# Engineering an antibody Fv against a Clostridium DUF4250 protein

The target is a DUF4250 domain-containing protein from Clostridium.

Target sequence: MIIDKDQIRNMNPYILLSLVNTKLRDEFENLKDFCKTYDLKEDEIITKMKTIDYKYDSEINQFTSI

Starting Fv, with its heavy chain (HC) and light chain (LC) each numbered sequentially: VH: EVQLVQSGAEVKKPGESLKISCKGSGYNFANYPYGWVRQMPGKGLEWMGIIDPAESIIRYSPSFQGQVTISADKSITTAYLQWSSLKASDTAMYYCARPDRYTRTGAFALWGQGTLVTVSS VL: DIVMTQTPLSSPVTLGQPASISCRSSQSLLELFVGKPLSWLQQRPGQPPRLLIYEISNRFSGVPDRFSGSGAGTDFTLKISRVEAEDVGVYYCMQKFGSRSTFGGGTKVEIK

All structures and outcomes described here are computed predictions, and none has been tested experimentally.

## Candidate 1: HC Ala54Glu

Relative to the starting design, HC Ala54Glu is predicted to bind about the same. In CDR-H2, alanine has no lasting partner, whereas glutamate forms a salt bridge with target Lys55. HC Asp52 already pairs with that lysine, so a second acid may add little. The starting design remains the current lead.

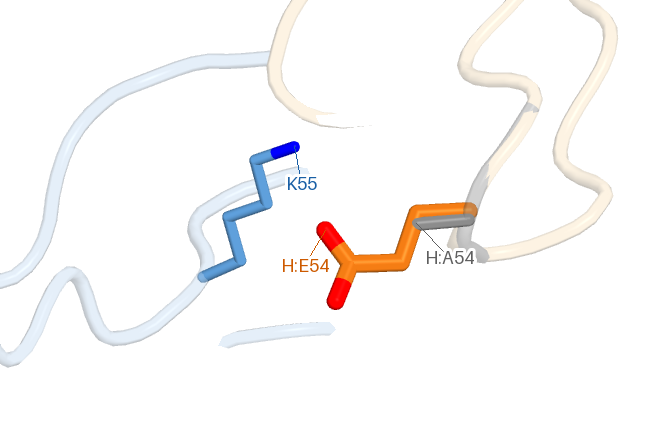
HC Ala54Glu beside target Lys55, with the old side chain gray, the new one orange and the target blue. These views use one predicted model apiece and draw its polar contacts as dashes; only those that persist from model to model count as bonds in the text.

## Candidate 2: HC Ile50Trp and HC Arg101Tyr

Once HC Ile50Trp and HC Arg101Tyr are made, the binder is expected to grip more loosely than the current lead. HC Ile50 in CDR-H2 only grazes target Ile66, while HC Arg101 in CDR-H3 forms salt bridges with target Asp57 and Glu59. The variant cannot be placed reliably. Crowding by tryptophan or loss of the positive charge could be responsible, and neither edit is kept.

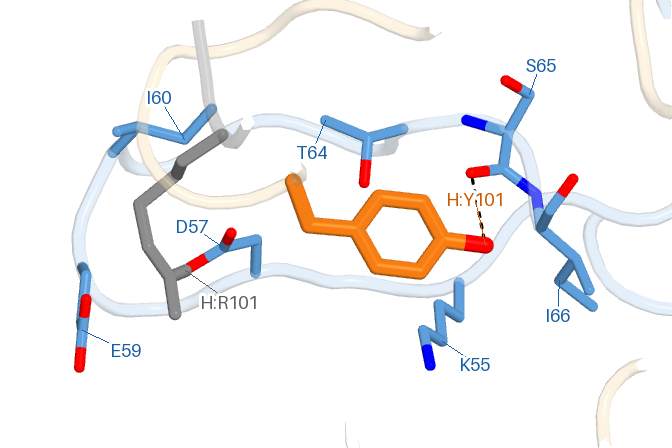
HC Arg101Tyr near target Asp57, Glu59 and Ile60.

## Candidate 3: HC Asp52Trp and LC Lys96Glu

Under HC Asp52Trp and LC Lys96Glu, predicted binding is worse. In the current lead, HC Asp52 pairs with target Lys55, and LC Lys96 in CDR-L3 hydrogen-bonds to the backbone of target Ile66. The new geometry is uncertain, but tryptophan lacks the charge and glutamate lacks the donor group, so either might contribute. Both edits are dropped.

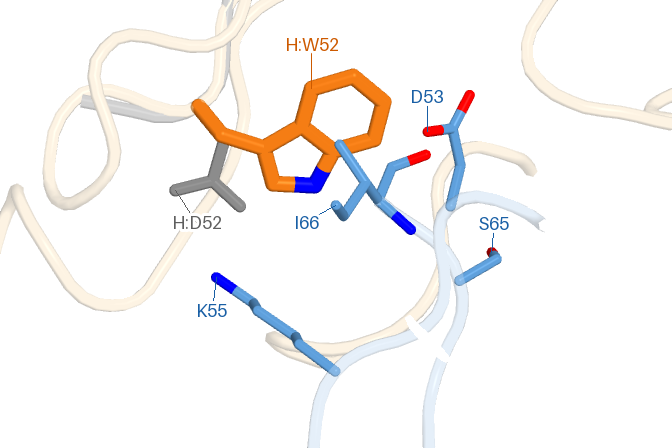
HC Asp52Trp, overlaid on the earlier pose, near target Lys55 and Ile66.

## Candidate 4: LC Val34Ile

Computed binding after LC Val34Ile is on par with that of the current lead. Both side chains rest against target Tyr14 from CDR-L1. They are similarly branched and nonpolar, and the extra carbon apparently offers little. Valine stays.

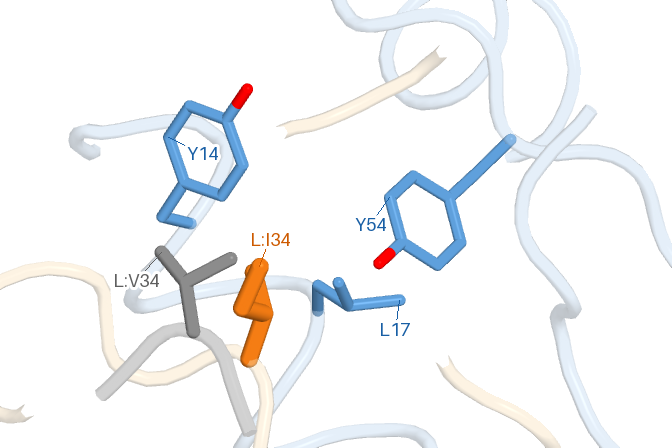
LC Val34Ile with target Tyr14, Leu17 and Tyr54.

## Candidate 5: HC Pro33Lys and HC Glu55Asp

The variant with HC Pro33Lys and HC Glu55Asp is predicted to be a weaker binder than the current lead. HC Pro33 in CDR-H1 lies against target Ile66, and HC Glu55 in CDR-H2 pairs with target Lys50. No dependable arrangement emerges for the variant. A charge beside the nonpolar isoleucine could be costly, as could the shorter acid. Neither edit is retained.

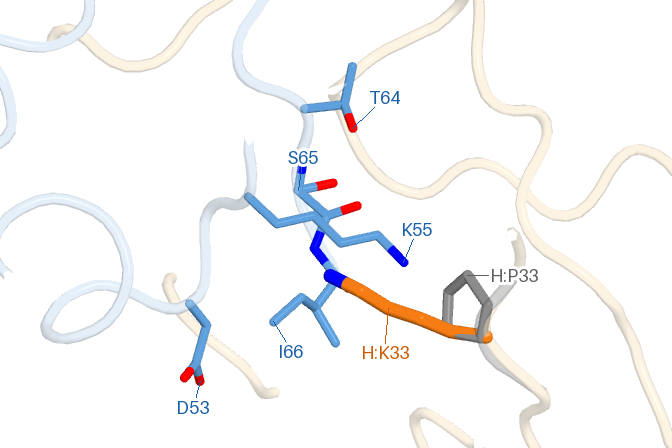
HC Pro33Lys, overlaid on the earlier pose, near target Lys55, Ser65 and Ile66.

## Candidate 6: LC Gly98Tyr

Relative to the current lead, LC Gly98Tyr is predicted to bind worse. This CDR-L3 glycine skims target Ile52, Asp53, Tyr54, Ser65 and Ile66. Such close surroundings may leave no room for an aromatic ring, although the variant's placement is too uncertain to confirm a clash. Glycine stays.

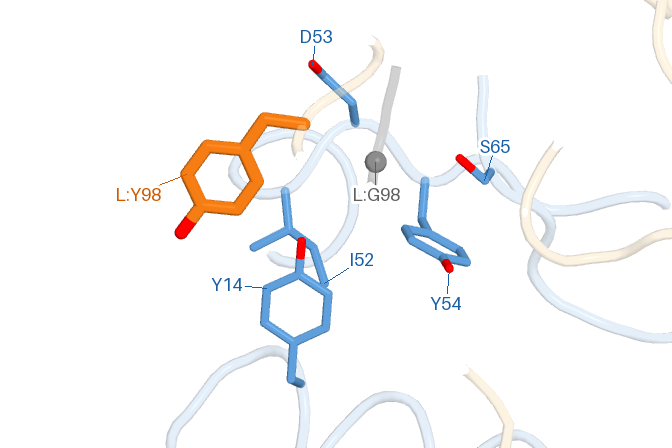
LC Gly98Tyr among target Tyr14, Ile52, Asp53, Tyr54 and Ser65.

## Candidate 7: HC Arg59Tyr and HC Arg101His

With HC Arg59Tyr and HC Arg101His made, the binder is expected to grip about as tightly as the current lead. In CDR-H2, tyrosine replaces the salt bridge to target Asp53 with a hydrogen bond and packs against target Asp53 and Ile66. Histidine trades the HC Arg101 salt bridges for a hydrogen bond to target Glu59.

The binder also shifts. HC Ile50 and HC Ile57 settle against target Ile66, while contacts with target Ile15, Lys50 and Ile60 are lost. Gains and losses may cancel, and the current lead is unchanged.

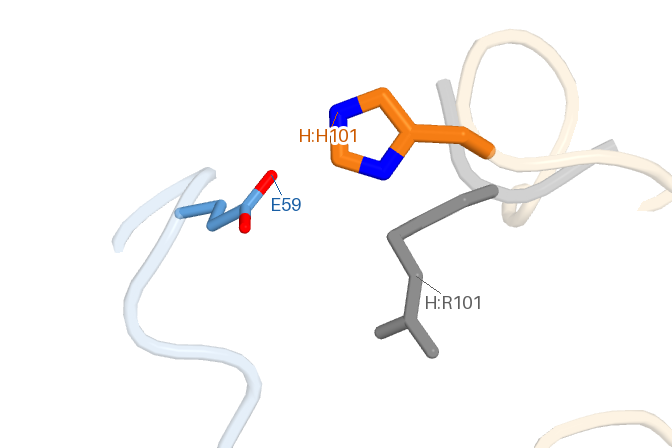
HC Arg101His beside target Glu59, with the old binder overlaid on the new pose.

## Candidate 8: LC Val34Trp and LC Ser99Ile

Under LC Val34Trp and LC Ser99Ile, modelled binding is worse. LC Val34 rests on target Tyr14, while LC Ser99 in CDR-L3 hydrogen-bonds to target Asp53 and touches target Ile66. Both edits add bulk, and isoleucine also removes a hydroxyl. The variant has no trustworthy structure, either edit could explain the loss, and both are discarded.

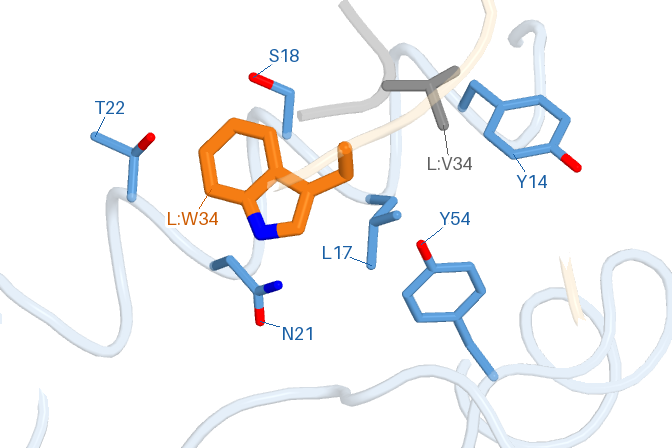
LC Val34Trp near target Tyr14, Leu17, Ser18 and Asn21.

## Candidate 9: HC Asn31Ser and LC Phe33Asn

Predicted binding after HC Asn31Ser and LC Phe33Asn is better than that of the current lead. HC residue 31 in CDR-H1 only brushes target Lys55, before and after. In CDR-L1, phenylalanine packs against target Ile15, whereas asparagine lightly touches target Tyr14, Ile15 and Ser18. These contacts do not explain the gain, and neither edit can be credited alone. Both enter the current lead.

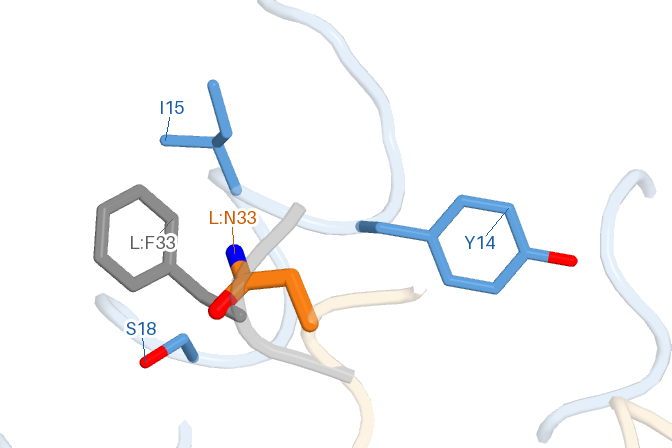
LC Phe33Asn with target Tyr14, Ile15 and Ser18.

## Candidate 10: HC Glu55Asp and LC Asn33Ser

Set against the current lead, the variant with HC Glu55Asp and LC Asn33Ser is computed to be a weaker binder. The shortened acid pairs with target Lys55 instead of Lys50, and the serine retains only a glancing contact with target Ser18. HC Asp52 also loses its packing against target Ile66. Reduced reach at either edited position may be the cause. Neither edit is kept.

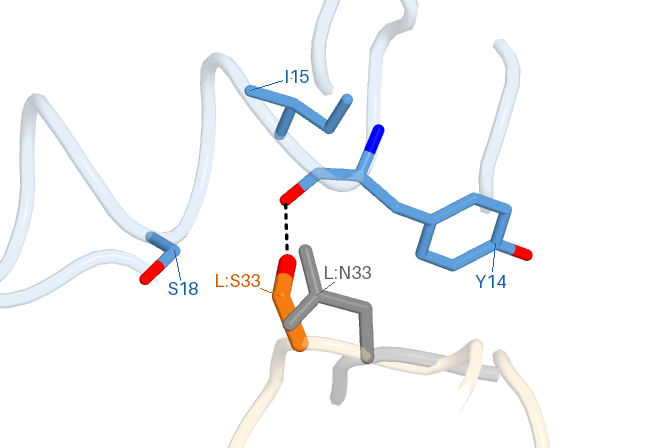
LC Asn33Ser with target Tyr14, Ile15 and Ser18.

## Candidate 11: LC Gly35Leu

Relative to the current lead, LC Gly35Leu is predicted to bind better. This CDR-L1 glycine makes no persistent contact, but leucine reaches Leu17 and Ser18 on a target helix. Elsewhere, the LC Gly98 backbone gains a hydrogen bond to target Ser65, while HC Arg101 loses its salt bridge to target Glu59. Covering the helix with a nonpolar side chain plausibly outweighs that loss. The edit is carried forward.

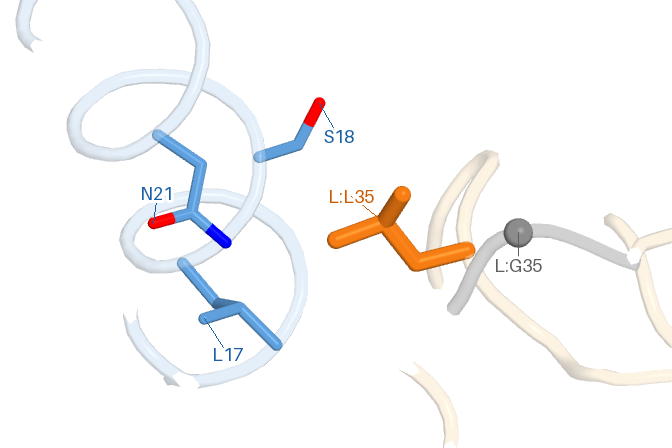
LC Gly35Leu with target Leu17, Ser18 and Asn21.

## Candidate 12: LC Leu35Glu

Once LC Leu35Glu is made, the binder is expected to hold the target more loosely than the current lead does. Glutamate gives up the packing against target Leu17 and Ser18 and merely grazes target Asn21. Backbone hydrogen bonds to target Ser65 now come from HC Thr105 and HC Gly106 instead of LC Gly98. A charged group seems poorly suited to covering target Leu17, and leucine stays.

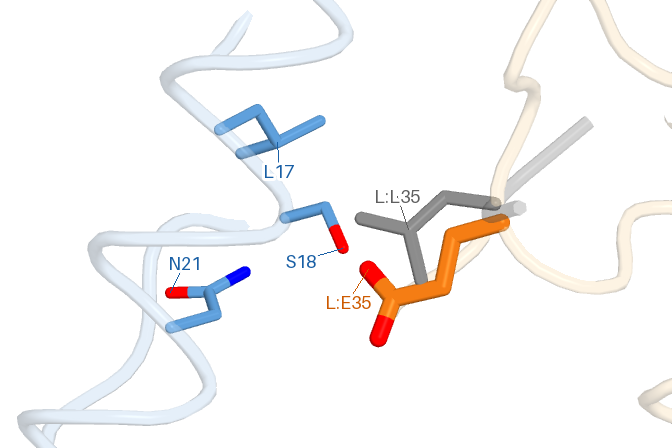
LC Leu35Glu with target Leu17, Ser18 and Asn21.

## Candidate 13: HC Arg59Tyr and LC Leu32Arg

Under HC Arg59Tyr and LC Leu32Arg, predicted binding is far worse. The edits remove the salt bridge to target Asp53 and put a charge where a CDR-L1 leucine lies against target Tyr14. The resulting binding mode is unresolved. Candidate 7 tolerates the same tyrosine, which casts suspicion on LC Leu32Arg, but the differing backgrounds prevent a firm assignment. Both edits are dropped.

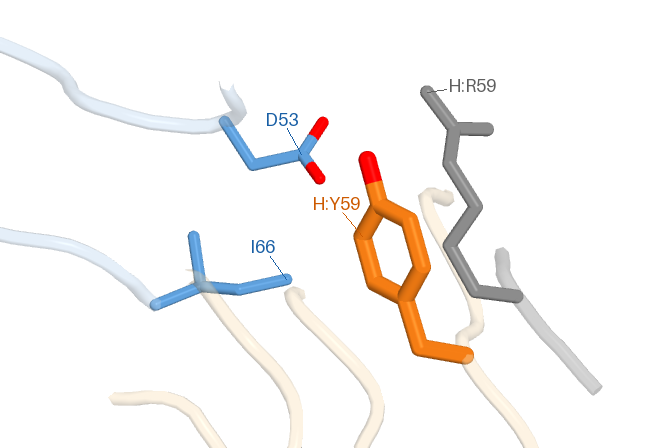
HC Arg59Tyr beside target Asp53 and Ile66.

## Candidate 14: LC Ser99Tyr

Modelled binding after LC Ser99Tyr is far worse than that of the current lead. Serine fits against target Asp53 and Ile66 and hydrogen-bonds to the aspartate, whereas the variant finds no convincing fit. Tyrosine also has a hydroxyl, but its ring probably needs too much room and carries that group too far out. Serine stays.

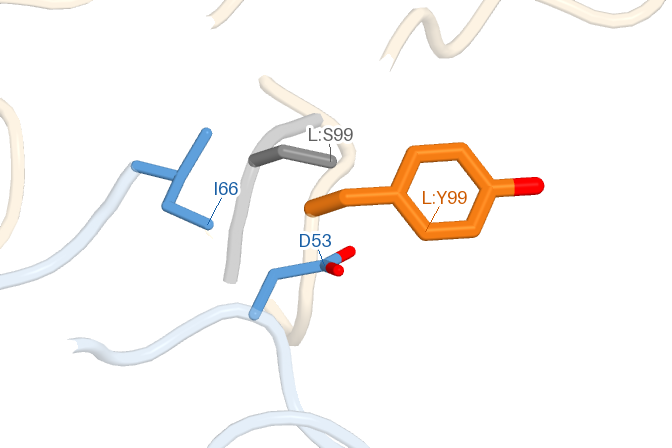
LC Ser99Tyr beside target Asp53 and Ile66.

## Candidate 15: HC Arg59Lys

The HC Arg59Lys variant is predicted to be a weaker binder than the current lead. Lysine preserves the salt bridge to target Asp53, and HC Arg101 regains its bridge to target Glu59. However, HC Ser31 loses a backbone hydrogen bond to target Lys55, and LC Leu35 no longer packs against target Ser18. Charge alone seems insufficient, and side-chain shape may influence how the whole Fv sits. Arginine stays.

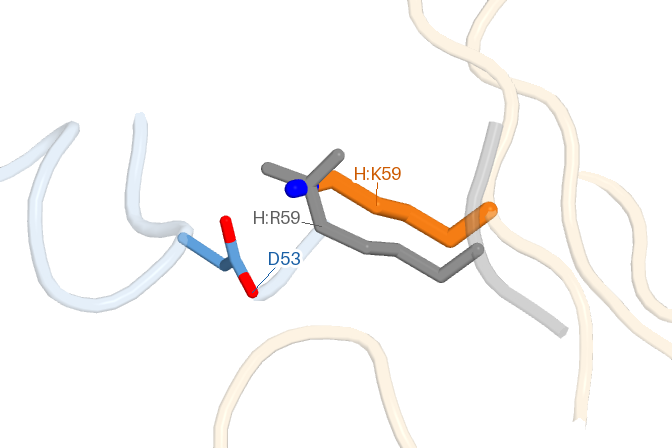
HC Arg59Lys beside target Asp53.

## Candidate 16: LC Lys96Leu

Relative to the current lead, LC Lys96Leu is predicted to bind far worse. Lysine hydrogen-bonds to target Ser65 and the backbone of target Ile66. The variant cannot be positioned with confidence, but a leucine side chain can make neither bond, which suggests that the amino group anchors this end of the target. Lysine stays.

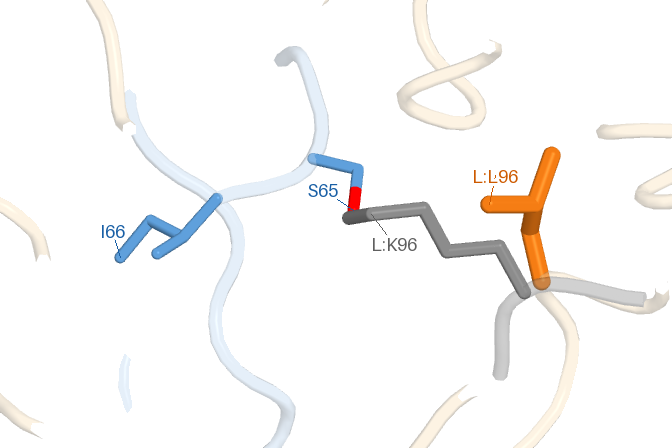
LC Lys96Leu, overlaid on the earlier pose, beside target Ser65 and Ile66.

## Candidate 17: LC Val34Pro

Once LC Val34Pro is made, the binder is expected to grip more tightly than the current lead. Valine by now only brushes target Ser18, whereas proline packs against target Tyr14 and Ser18. Hydrogen bonds appear from LC Asn33 to target Tyr54 and from the LC Gly98 backbone to target Tyr14, and HC Arg101 again pairs with target Glu59. Proline restricts the backbone and may hold CDR-L1 in a shape that fits the helix. The edit is kept.

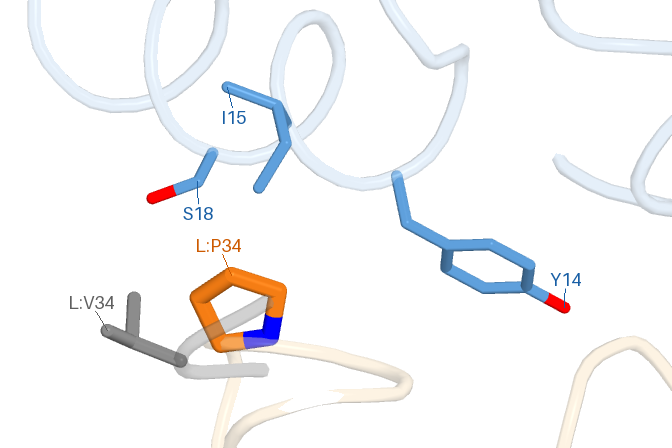
LC Val34Pro with target Tyr14, Ile15 and Ser18.

## The final design

Candidate 17 is the best design overall, carrying HC Asn31Ser, LC Phe33Asn, LC Val34Pro and LC Gly35Leu. It is predicted to bind far better than the start, with moderate confidence in the modelled interface.

Final sequences: VH: EVQLVQSGAEVKKPGESLKISCKGSGYNFASYPYGWVRQMPGKGLEWMGIIDPAESIIRYSPSFQGQVTISADKSITTAYLQWSSLKASDTAMYYCARPDRYTRTGAFALWGQGTLVTVSS VL: DIVMTQTPLSSPVTLGQPASISCRSSQSLLELNPLKPLSWLQQRPGQPPRLLIYEISNRFSGVPDRFSGSGAGTDFTLKISRVEAEDVGVYYCMQKFGSRSTFGGGTKVEIK

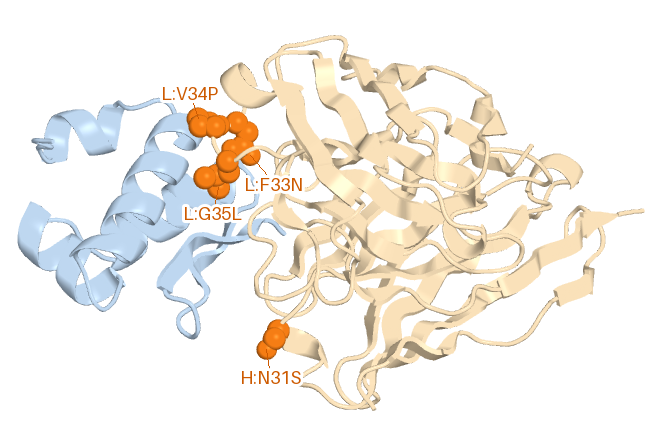
The final complex, with the target pale blue, the binder pale orange and side chains that differ from the start as orange spheres.

## What this target wants from a binder

Along the target helix bearing Tyr14, Leu17 and Ser18, the predictions favor nonpolar side chains of modest size. LC Pro34 and LC Leu35 each have support from a single edit, and LC Phe97 adds packing against target Tyr14. Polar LC Asn33 reaches target Tyr54, although its benefit is not separated from that of HC Ser31.

Around target Asp53, Ser65 and Ile66, the predictions favor a close fit with well-placed hydrogen bonds: lysine at LC 96, glycine at LC 98 and a small hydroxyl side chain at LC 99. HC Pro33 and HC Ile57 provide nonpolar contact with target Ile66, and HC Arg104 pairs backbone to backbone with target Ser65.

Elsewhere, the favored design matches charges. HC Asp52 and HC Glu55 meet target Lys55 and Lys50, HC Arg59 meets target Asp53, and HC Arg101 meets target Asp57 and Glu59. The evidence here comes mostly from paired edits, and tyrosine and histidine together can replace those arginines at little predicted cost.

The predictions most clearly disfavor aromatic bulk at LC 98 or LC 99, leucine at LC 96, an acid at LC 35 and lysine in place of HC Arg59.